Engineer: What is the starting design, and how does it sit on its target, a phosphohistidine phosphatase from unclassified Bacteroidota?

Target sequence: MKKIILVRHAKAEDTITSSDKERSLVAKGKKQAQFVAEKLKKIITPDLIITSSAFRALETAIIFATEMDYPHSKIVLNEQLYYDYDKYFLVELISNYKNIDTVFIFGHNMPISEVAYDLAVGYKKSMQKSEALGIKFNVSDWNDVLKTNGEVFINQLPQ

Starting minibinder, 65 residues: SKQEERNKAFAKIVIAVLATAAAKTGSKIDDAIRRHLIKKLAEKFGVSKEHVKETLEKAEEEAAQ

A model of the two together, with the target as the first chain:
Amino acid sequence: MKKIILVRHAKAEDTITSSDKERSLVAKGKKQAQFVAEKLKKIITPDLIITSSAFRALETAIIFATEMDYPHSKIVLNEQLYYDYDKYFLVELISNYKNIDTVFIFGHNMPISEVAYDLAVGYKKSMQKSEALGIKFNVSDWNDVLKTNGEVFINQLPQ
Amino acid sequence: SKQEERNKAFAKIVIAVLATAAAKTGSKIDDAIRRHLIKKLAEKFGVSKEHVKETLEKAEEEAAQ
Repeated sequence: MKKIILVRHAKAEDTITSSDKERSLVAKGKKQAQFVAEKLKKIITPDLIITSSAFRALETAIIFATEMDYPHSKIVLNEQLYYDYDKYFLVELISNYKNIDTVFIFGHNMPISEVAYDLAVGYKKSMQKSEALGIKFNVSDWNDVLKTNGEVFINQLPQ
Repeated sequence: SKQEERNKAFAKIVIAVLATAAAKTGSKIDDAIRRHLIKKLAEKFGVSKEHVKETLEKAEEEAAQ
């Protein structure tokens, strides 16, 4: 069983003070991310956390990592998750890691919503900020994920 | 205030994760770029330049092991 939990970053600053990548979470965004992480802690444990390097995504990932007792030093940053990508890129990225079954991916619209649409049977909408979507695949190898339909088993909204 | 202290603690964790990621590139950072990064992170997150500098140095030292 392979599991991908897609998380769209929480609510961030609207104003760019230096660059878009440096927009940080606002207080409401931190609270919403915390709420979602608390709900997920009861039902799933990450083997691997990969995030966009943008501050709002990284900050969301750190809130999840803290709540779920995942070491901050093990969080992986990937620049492509800030830009455009598809399910093929995502599965290939994940497949480079050994002995993992459950991966959390922190990213941005629209790419994260497009991947959710392409991987999950019956998921037909854009992901909300702080939404966590867990998709499970009845396969033993990450390379077989794209050959099967993913089943949604987590759809946690920020309230 | 207690909220200000929690915000600073969170910011220090963010800086530590960013420093670790930068150190893992294996590339020596030009001194001017390094000073600019320290200034930007200190200003963005409201922490001292000394704290950011020390955090980056620790991350680089650990990456060299």

Analyst: Every structure and binding outcome here is a computed prediction, with nothing measured experimentally. On the binder's first helix, Phe10, Ile13, Val14, Val17 and Leu18 cover a largely hydrophobic patch around target Phe55, Leu58, Ile62 and His72. On its second helix, Leu41 and Phe45 meet target Phe55, while Lys40 and Lys44 form salt bridges with target Glu22 and Glu13, respectively.

Engineer: The first step makes the binder substitutions Phe10Val, Lys40Asn and Lys44Met. Both lysines make those salt bridges, and Phe10 lies against target Lys30, Glu59, Ile62 and Ile63. What is the predicted consequence for engagement?

Analyst: Probably much weaker engagement, so the start remains the incumbent, the best design so far. The variant cannot be placed reliably. Losing the ring and the positive charges plausibly removes anchors from both helices, though their shares cannot be separated.

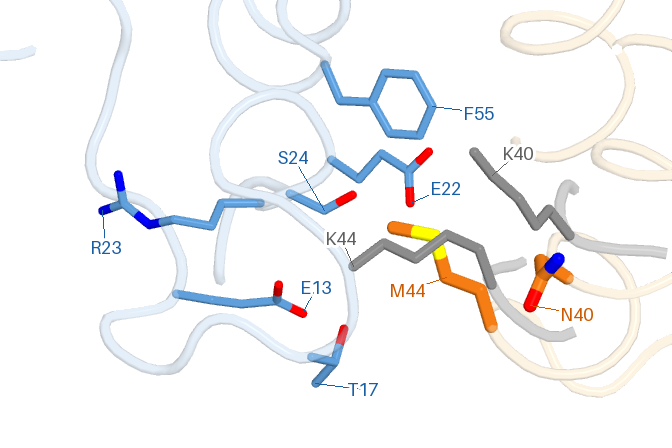
Lys44Met and Lys40Asn, overlaid on the earlier pose near target Glu13, Glu22 and Phe55, with old side chains gray, new ones orange and target residues blue. Throughout, dashed lines are the polar contacts of just the one model drawn; some don't hold up in repeat predictions, and the text doesn't count them.

Engineer: Binder Ala21 only grazes target Leu77. Is it true that Ala21Ser would impair recognition?

Analyst: True, predicted recognition is greatly impaired. No dependable pose emerges, and the faint original contact does not explain so large an effect.

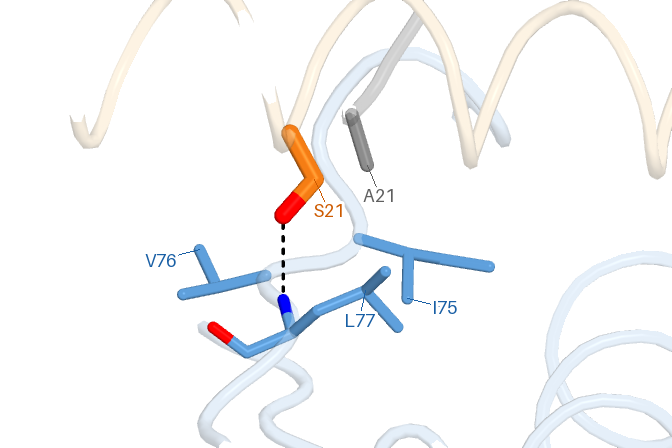
Ala21Ser beside target Ile75, Val76 and Leu77.

Engineer: Next come Gly26Asp, in the binder's loop, and Arg34Trp and Leu41Gln, on its second helix. Of the old residues, only Leu41 steadily touches the target, at Phe55. How does this compare with the incumbent?

Analyst: It is predicted to bind better and becomes the incumbent, carrying all three forward. Binder Trp34 rests on target Ser53 and Leu77, Gln41 still meets target Phe55, and Asp26 makes no lasting contact. Binder Val17 and Thr20 gain target Ile75 and Ser73, respectively, and binder His36 hydrogen-bonds to target Glu22, though some first-helix packing is lost. The broad tryptophan ring may extend the interface, but its effect is not isolated.

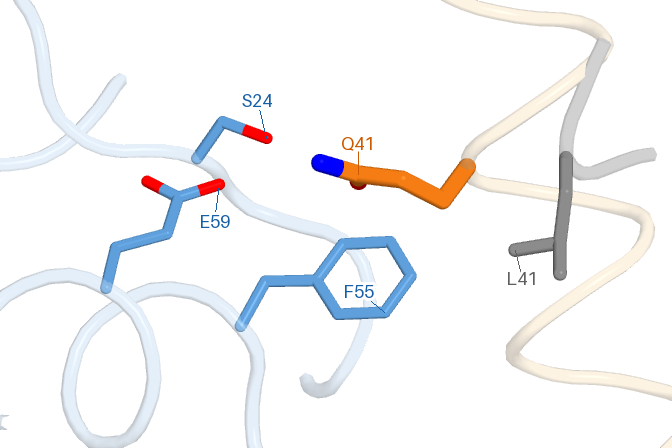
Leu41Gln beside target Ser24, Phe55 and Glu59.

Engineer: Leu37, on the binder's second helix, leans on target Phe55. What should Leu37Ile do to engagement?

Analyst: Much weaker engagement is predicted. Ile37 still touches target Phe55, while binder His36 loses its hydrogen bond. Isoleucine branches closer to the backbone than leucine, so shape may matter here beyond hydrophobicity.

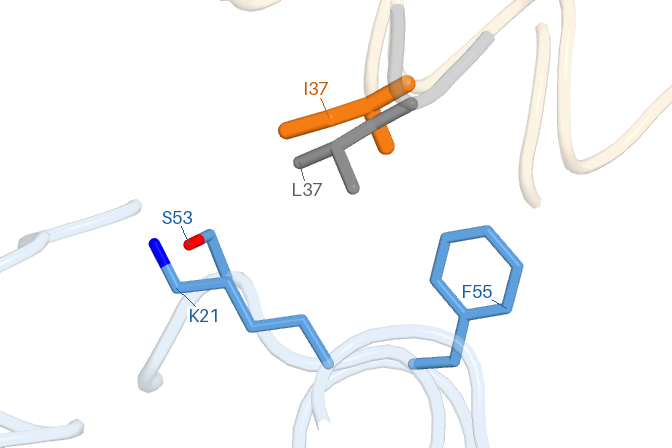
Leu37Ile with target Lys21, Ser53 and Phe55.

Engineer: Binder Val14 touches target Ile62, Lys24 hydrogen-bonds to the backbone of target Ser73, and Leu37 meets target Phe55. Would Val14Phe, Lys24Tyr and Leu37Ile together impair recognition?

Analyst: Yes, severely, in the prediction. Binder Phe14 spreads over target Phe55, Leu58, Glu59 and Ile62, Tyr24 has no stable partner, and Phe10 loses target Lys30. Leu37Ile is already very costly alone, so the other substitutions cannot be judged from this.

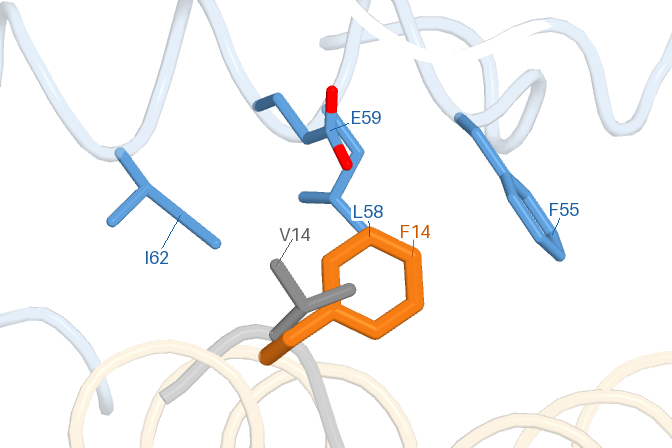
Val14Phe among target Phe55, Leu58, Glu59 and Ile62.

Engineer: Following Val14Leu alone, which replaces that valine against target Ile62, how does the binder compare?

Analyst: It is expected to bind far worse than the incumbent. Leu14 also reaches target Phe55, Leu58 and Glu59, but binder Lys44 loses its hydrogen bonds to target Glu22 and Ser24. Extra bulk may shift how the second helix sits, so touching more of the target need not mean a better fit.

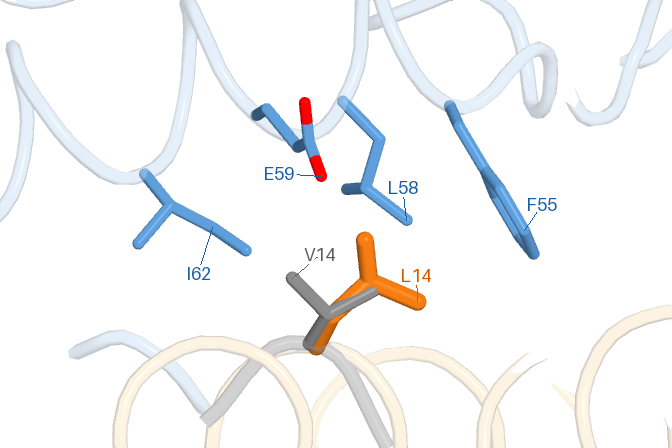
Val14Leu among target Phe55, Leu58, Glu59 and Ile62.

Engineer: Binder Lys44 pairs with target Glu13 and hydrogen-bonds to target Ser24 and the Glu22 backbone. Predict the consequence of Lys44His.

Analyst: Probably weaker engagement. His44 holds no consistent contact, although binder Ile29 picks up target Leu77. Histidine is shorter and mostly uncharged, so it likely cannot replace lysine in this acidic, polar site.

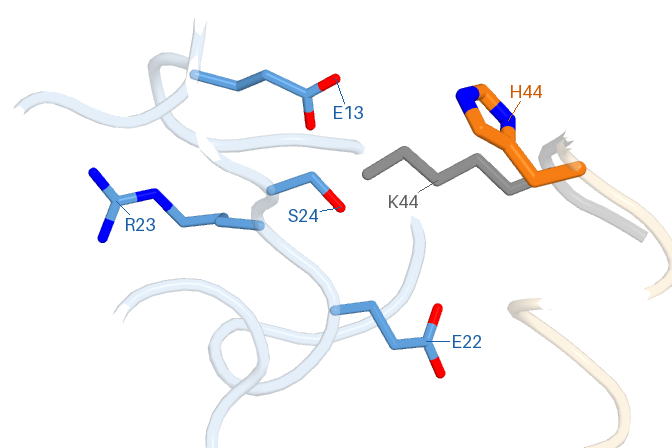
Lys44His near target Glu13, Glu22, Arg23 and Ser24.

Engineer: Binder Asn7 brushes target Lys30, Leu18 contacts target Leu58, and Leu37 sits on target Phe55. Suppose I say Asn7Tyr, Leu18Val and Leu37Ala would impair recognition. True?

Analyst: True, modelled recognition is impaired. Tyr7 settles against target Lys30 and Ala37 keeps target Phe55, but Val18 only skims the surface. Shortening both leucines may cost more packing than the tyrosine adds.

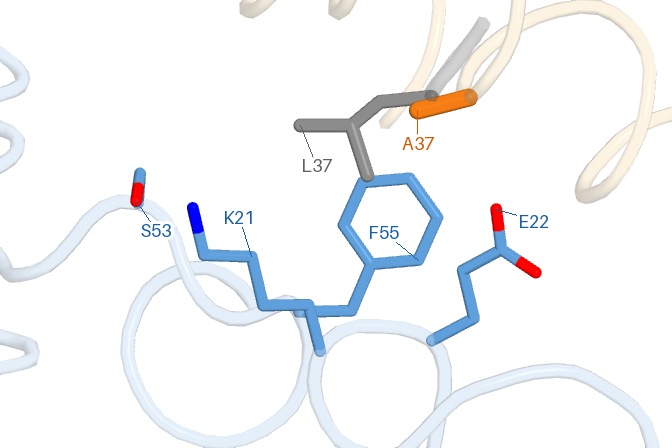
Leu37Ala with target Lys21, Glu22, Ser53 and Phe55.

Engineer: In the incumbent, binder Phe45 just reaches target Ser24. How does binding compare after Phe45Tyr?

Analyst: Predicted binding is comparable, and the incumbent stays. Tyr45 makes the same marginal contact, which suggests room for a hydroxyl at this edge.

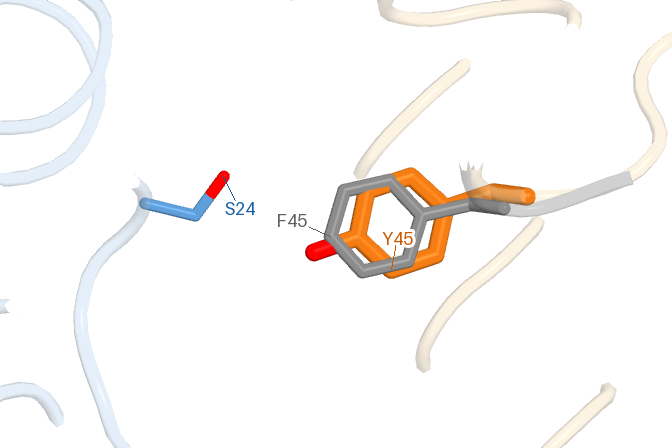
Phe45Tyr beside target Ser24.

Engineer: Ala21, on the binder's first helix, now rests against target Leu77. What do you expect from Ala21Leu?

Analyst: Weaker engagement is predicted. Leu21 keeps that contact, but binder Ile13 loses target Ile62, Val17 loses target Ile75, and His36 loses its hydrogen bond. The larger side chain may prop the helix away from the surface.

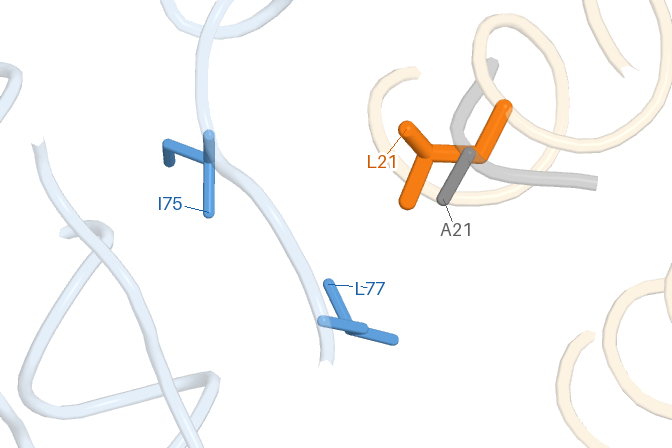
Ala21Leu beside target Ile75 and Leu77.

Engineer: Binder Ile13 contacts target Ile62 and His72, Leu18 meets target Leu58, and His36 bonds to target Glu22. Would Ile13Leu, Leu18Asn and His36Val impair recognition?

Analyst: Yes, computed recognition falls sharply. The binder's placement becomes too uncertain to read contacts. A polar asparagine facing target Leu58 is a plausible cause, but the other substitutions could contribute.

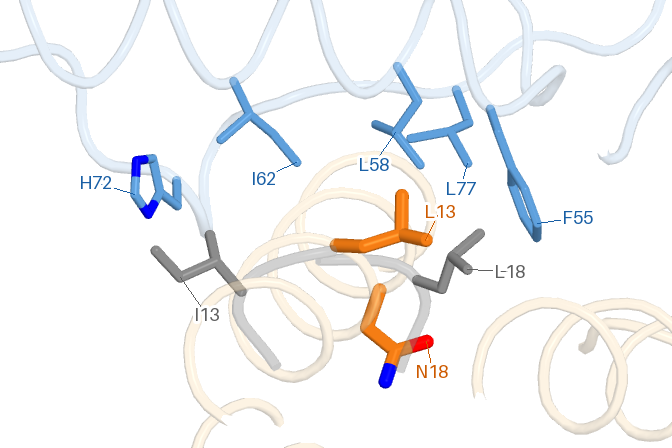
Ile13Leu and Leu18Asn, overlaid on the earlier pose near target Phe55, Leu58, Ile62 and His72.

Engineer: Following Ile13Val, which trims the side chain lying on target Ile62 and His72, how does the binder compare?

Analyst: It is predicted to bind comparably, so the incumbent keeps Ile13. Valine reaches the same partners, suggesting that isoleucine's extra carbon is dispensable.

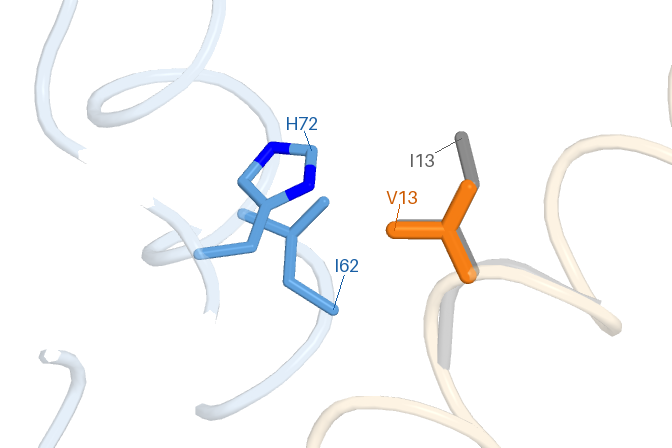
Ile13Val beside target Ile62 and His72.

Engineer: Binder Phe10 covers target Lys30, Glu59, Ile62 and Ile63, Val17 meets target Ile62, His72 and Ile75, and Gln41 touches target Phe55. Predict the consequence of Phe10Asn, Val17Ala and Gln41Phe.

Analyst: Probably much weaker engagement. Asn10 has no persistent contact, and Ala17 scarcely reaches target Leu58 and Ile62. Phe41 lies against target Phe55 and Glu59, but apparently cannot make up for the hydrophobic surface stripped from the first helix.

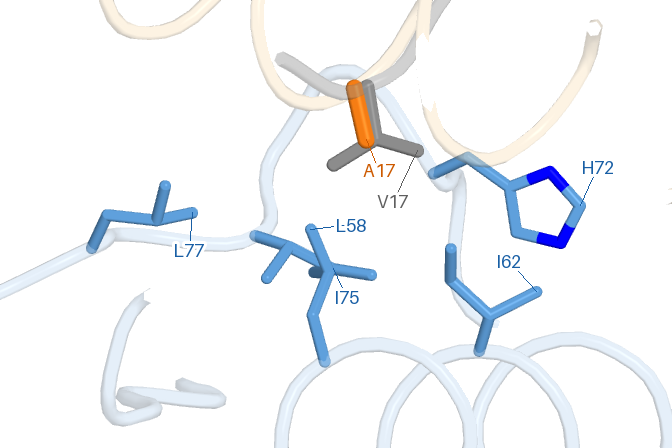
Val17Ala among target Leu58, Ile62, His72, Ile75 and Leu77.

Engineer: Lys24, on the binder's first helix, hydrogen-bonds to the backbone of target Ser73. How does binding compare following Lys24Glu?

Analyst: Predicted binding is better, and this becomes the incumbent. Glu24 itself has no steady partner. Binder Val17 regains target Leu58 and Trp34 hydrogen-bonds to target Glu79, while binder Thr20 and His36 lose their contacts. A negative charge may suit the neighbourhood of target Lys74, though no salt bridge appears.

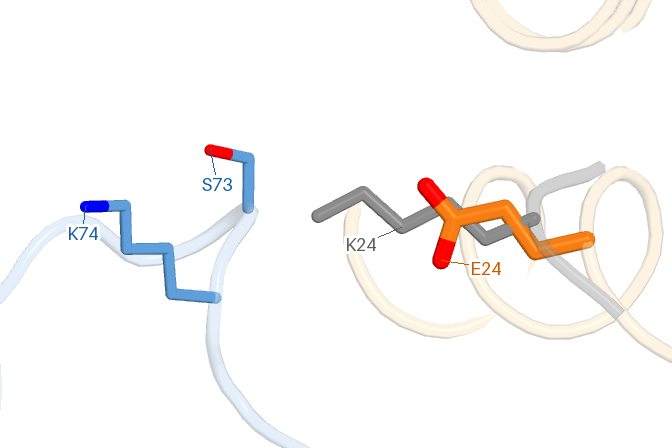
Lys24Glu near target Ser73 and Lys74.

Engineer: Binder Ala21 still sits on target Leu77. Would Ala21Ser impair recognition in this incumbent?

Analyst: No, predicted recognition stays steady, and the incumbent is unchanged. Ser21 keeps the contact. The same substitution is very damaging in the starting design, so the changes since then may make the interface more tolerant.

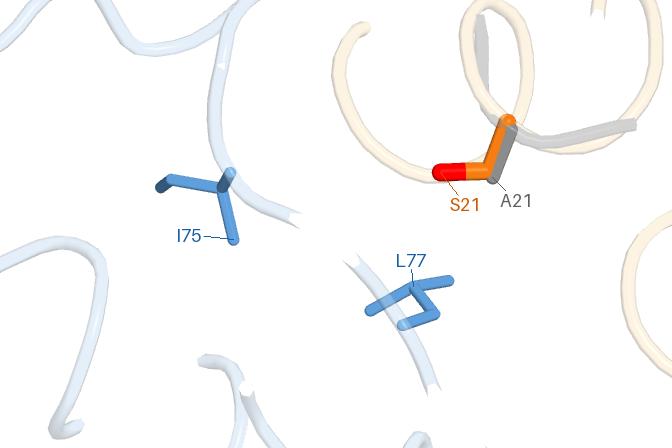
Ala21Ser beside target Ile75 and Leu77.

Engineer: Binder Gln41 touches target Phe55. What is the consequence of Gln41Leu, which restores the starting residue?

Analyst: Essentially no change in predicted engagement, so Gln41 stays. Leu41 also meets target Phe55, with some packing exchanged elsewhere. This suggests Leu41Gln contributes little to the earlier gain, leaving Arg34Trp the likelier source, although Gly26Asp is not excluded.

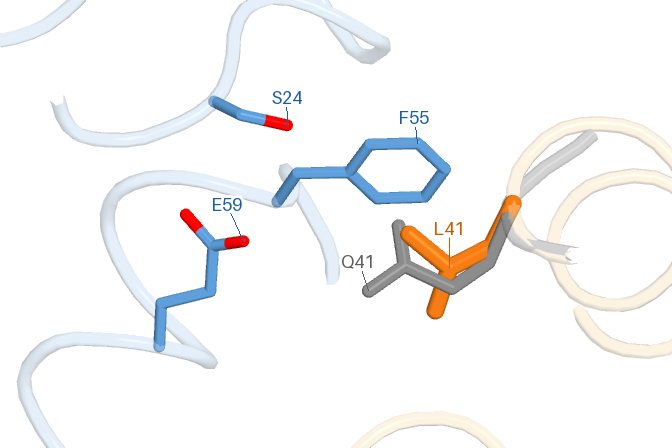
Gln41Leu beside target Ser24, Phe55 and Glu59.

Engineer: Binder Asn7 grazes target Lys30, Ala21 meets target Leu77, and Trp34 lies on target Leu77 and Glu79, hydrogen-bonding to the latter. Would Asn7Gln, Ala21Met and Trp34Tyr impair recognition?

Analyst: Yes, a large loss is predicted. Gln7 remains peripheral, Met21 reaches target Ile75 and Leu77, and Tyr34 keeps target Leu77 but loses Glu79. Binder Ile13 comes away from target Ile62 and His72. That resembles the apparent crowding from Ala21Leu, though replacing the tryptophan may also matter.

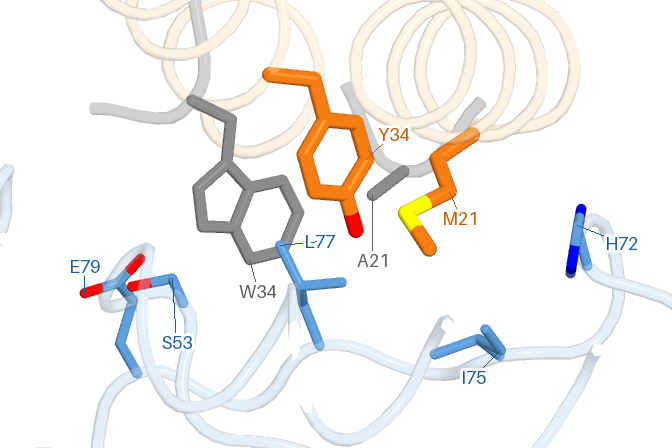
Trp34Tyr and Ala21Met among target Ser53, His72, Ile75, Leu77 and Glu79.

Engineer: Which design comes out best overall?

Analyst: The one carrying Lys24Glu, Gly26Asp, Arg34Trp and Leu41Gln. It is predicted to bind far better than the start, with a confidently modelled interface.

Final sequence: SKQEERNKAFAKIVIAVLATAAAETDSKIDDAIWRHLIKKQAEKFGVSKEHVKETLEKAEEEAAQ

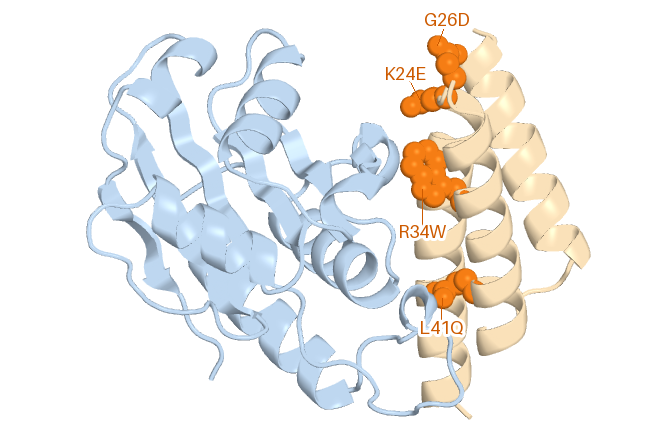
The final complex, with the target pale blue, the binder pale orange and side chains that differ from the start as orange spheres.

Engineer: What does this target want from a binder?

Analyst: The predictions favor a closely fitted hydrophobic face on the first helix, with binder Phe10, Ile13, Val14, Val17 and Leu18 over target Leu58, Ile62 and His72. Binder position 13 accepts isoleucine or valine, 14 prefers valine to anything larger tried, and 21 should stay small against target Leu77, most safely as alanine. Position 24 does better with glutamate than lysine.

On the second helix, they favor binder Trp34 against target Leu77 and Glu79, Leu37 on target Phe55, and a long, positive Lys44 reaching target Glu13, Glu22 and Ser24. Binder position 41 takes glutamine or leucine, and 45 phenylalanine or tyrosine.

They argue against bulk at binder positions 14 and 21, isoleucine at 37 and histidine at 44. Smaller or polar residues at 10, 17 and 18 also look unfavorable, though that evidence, like the case for Trp34, comes only from combined substitutions.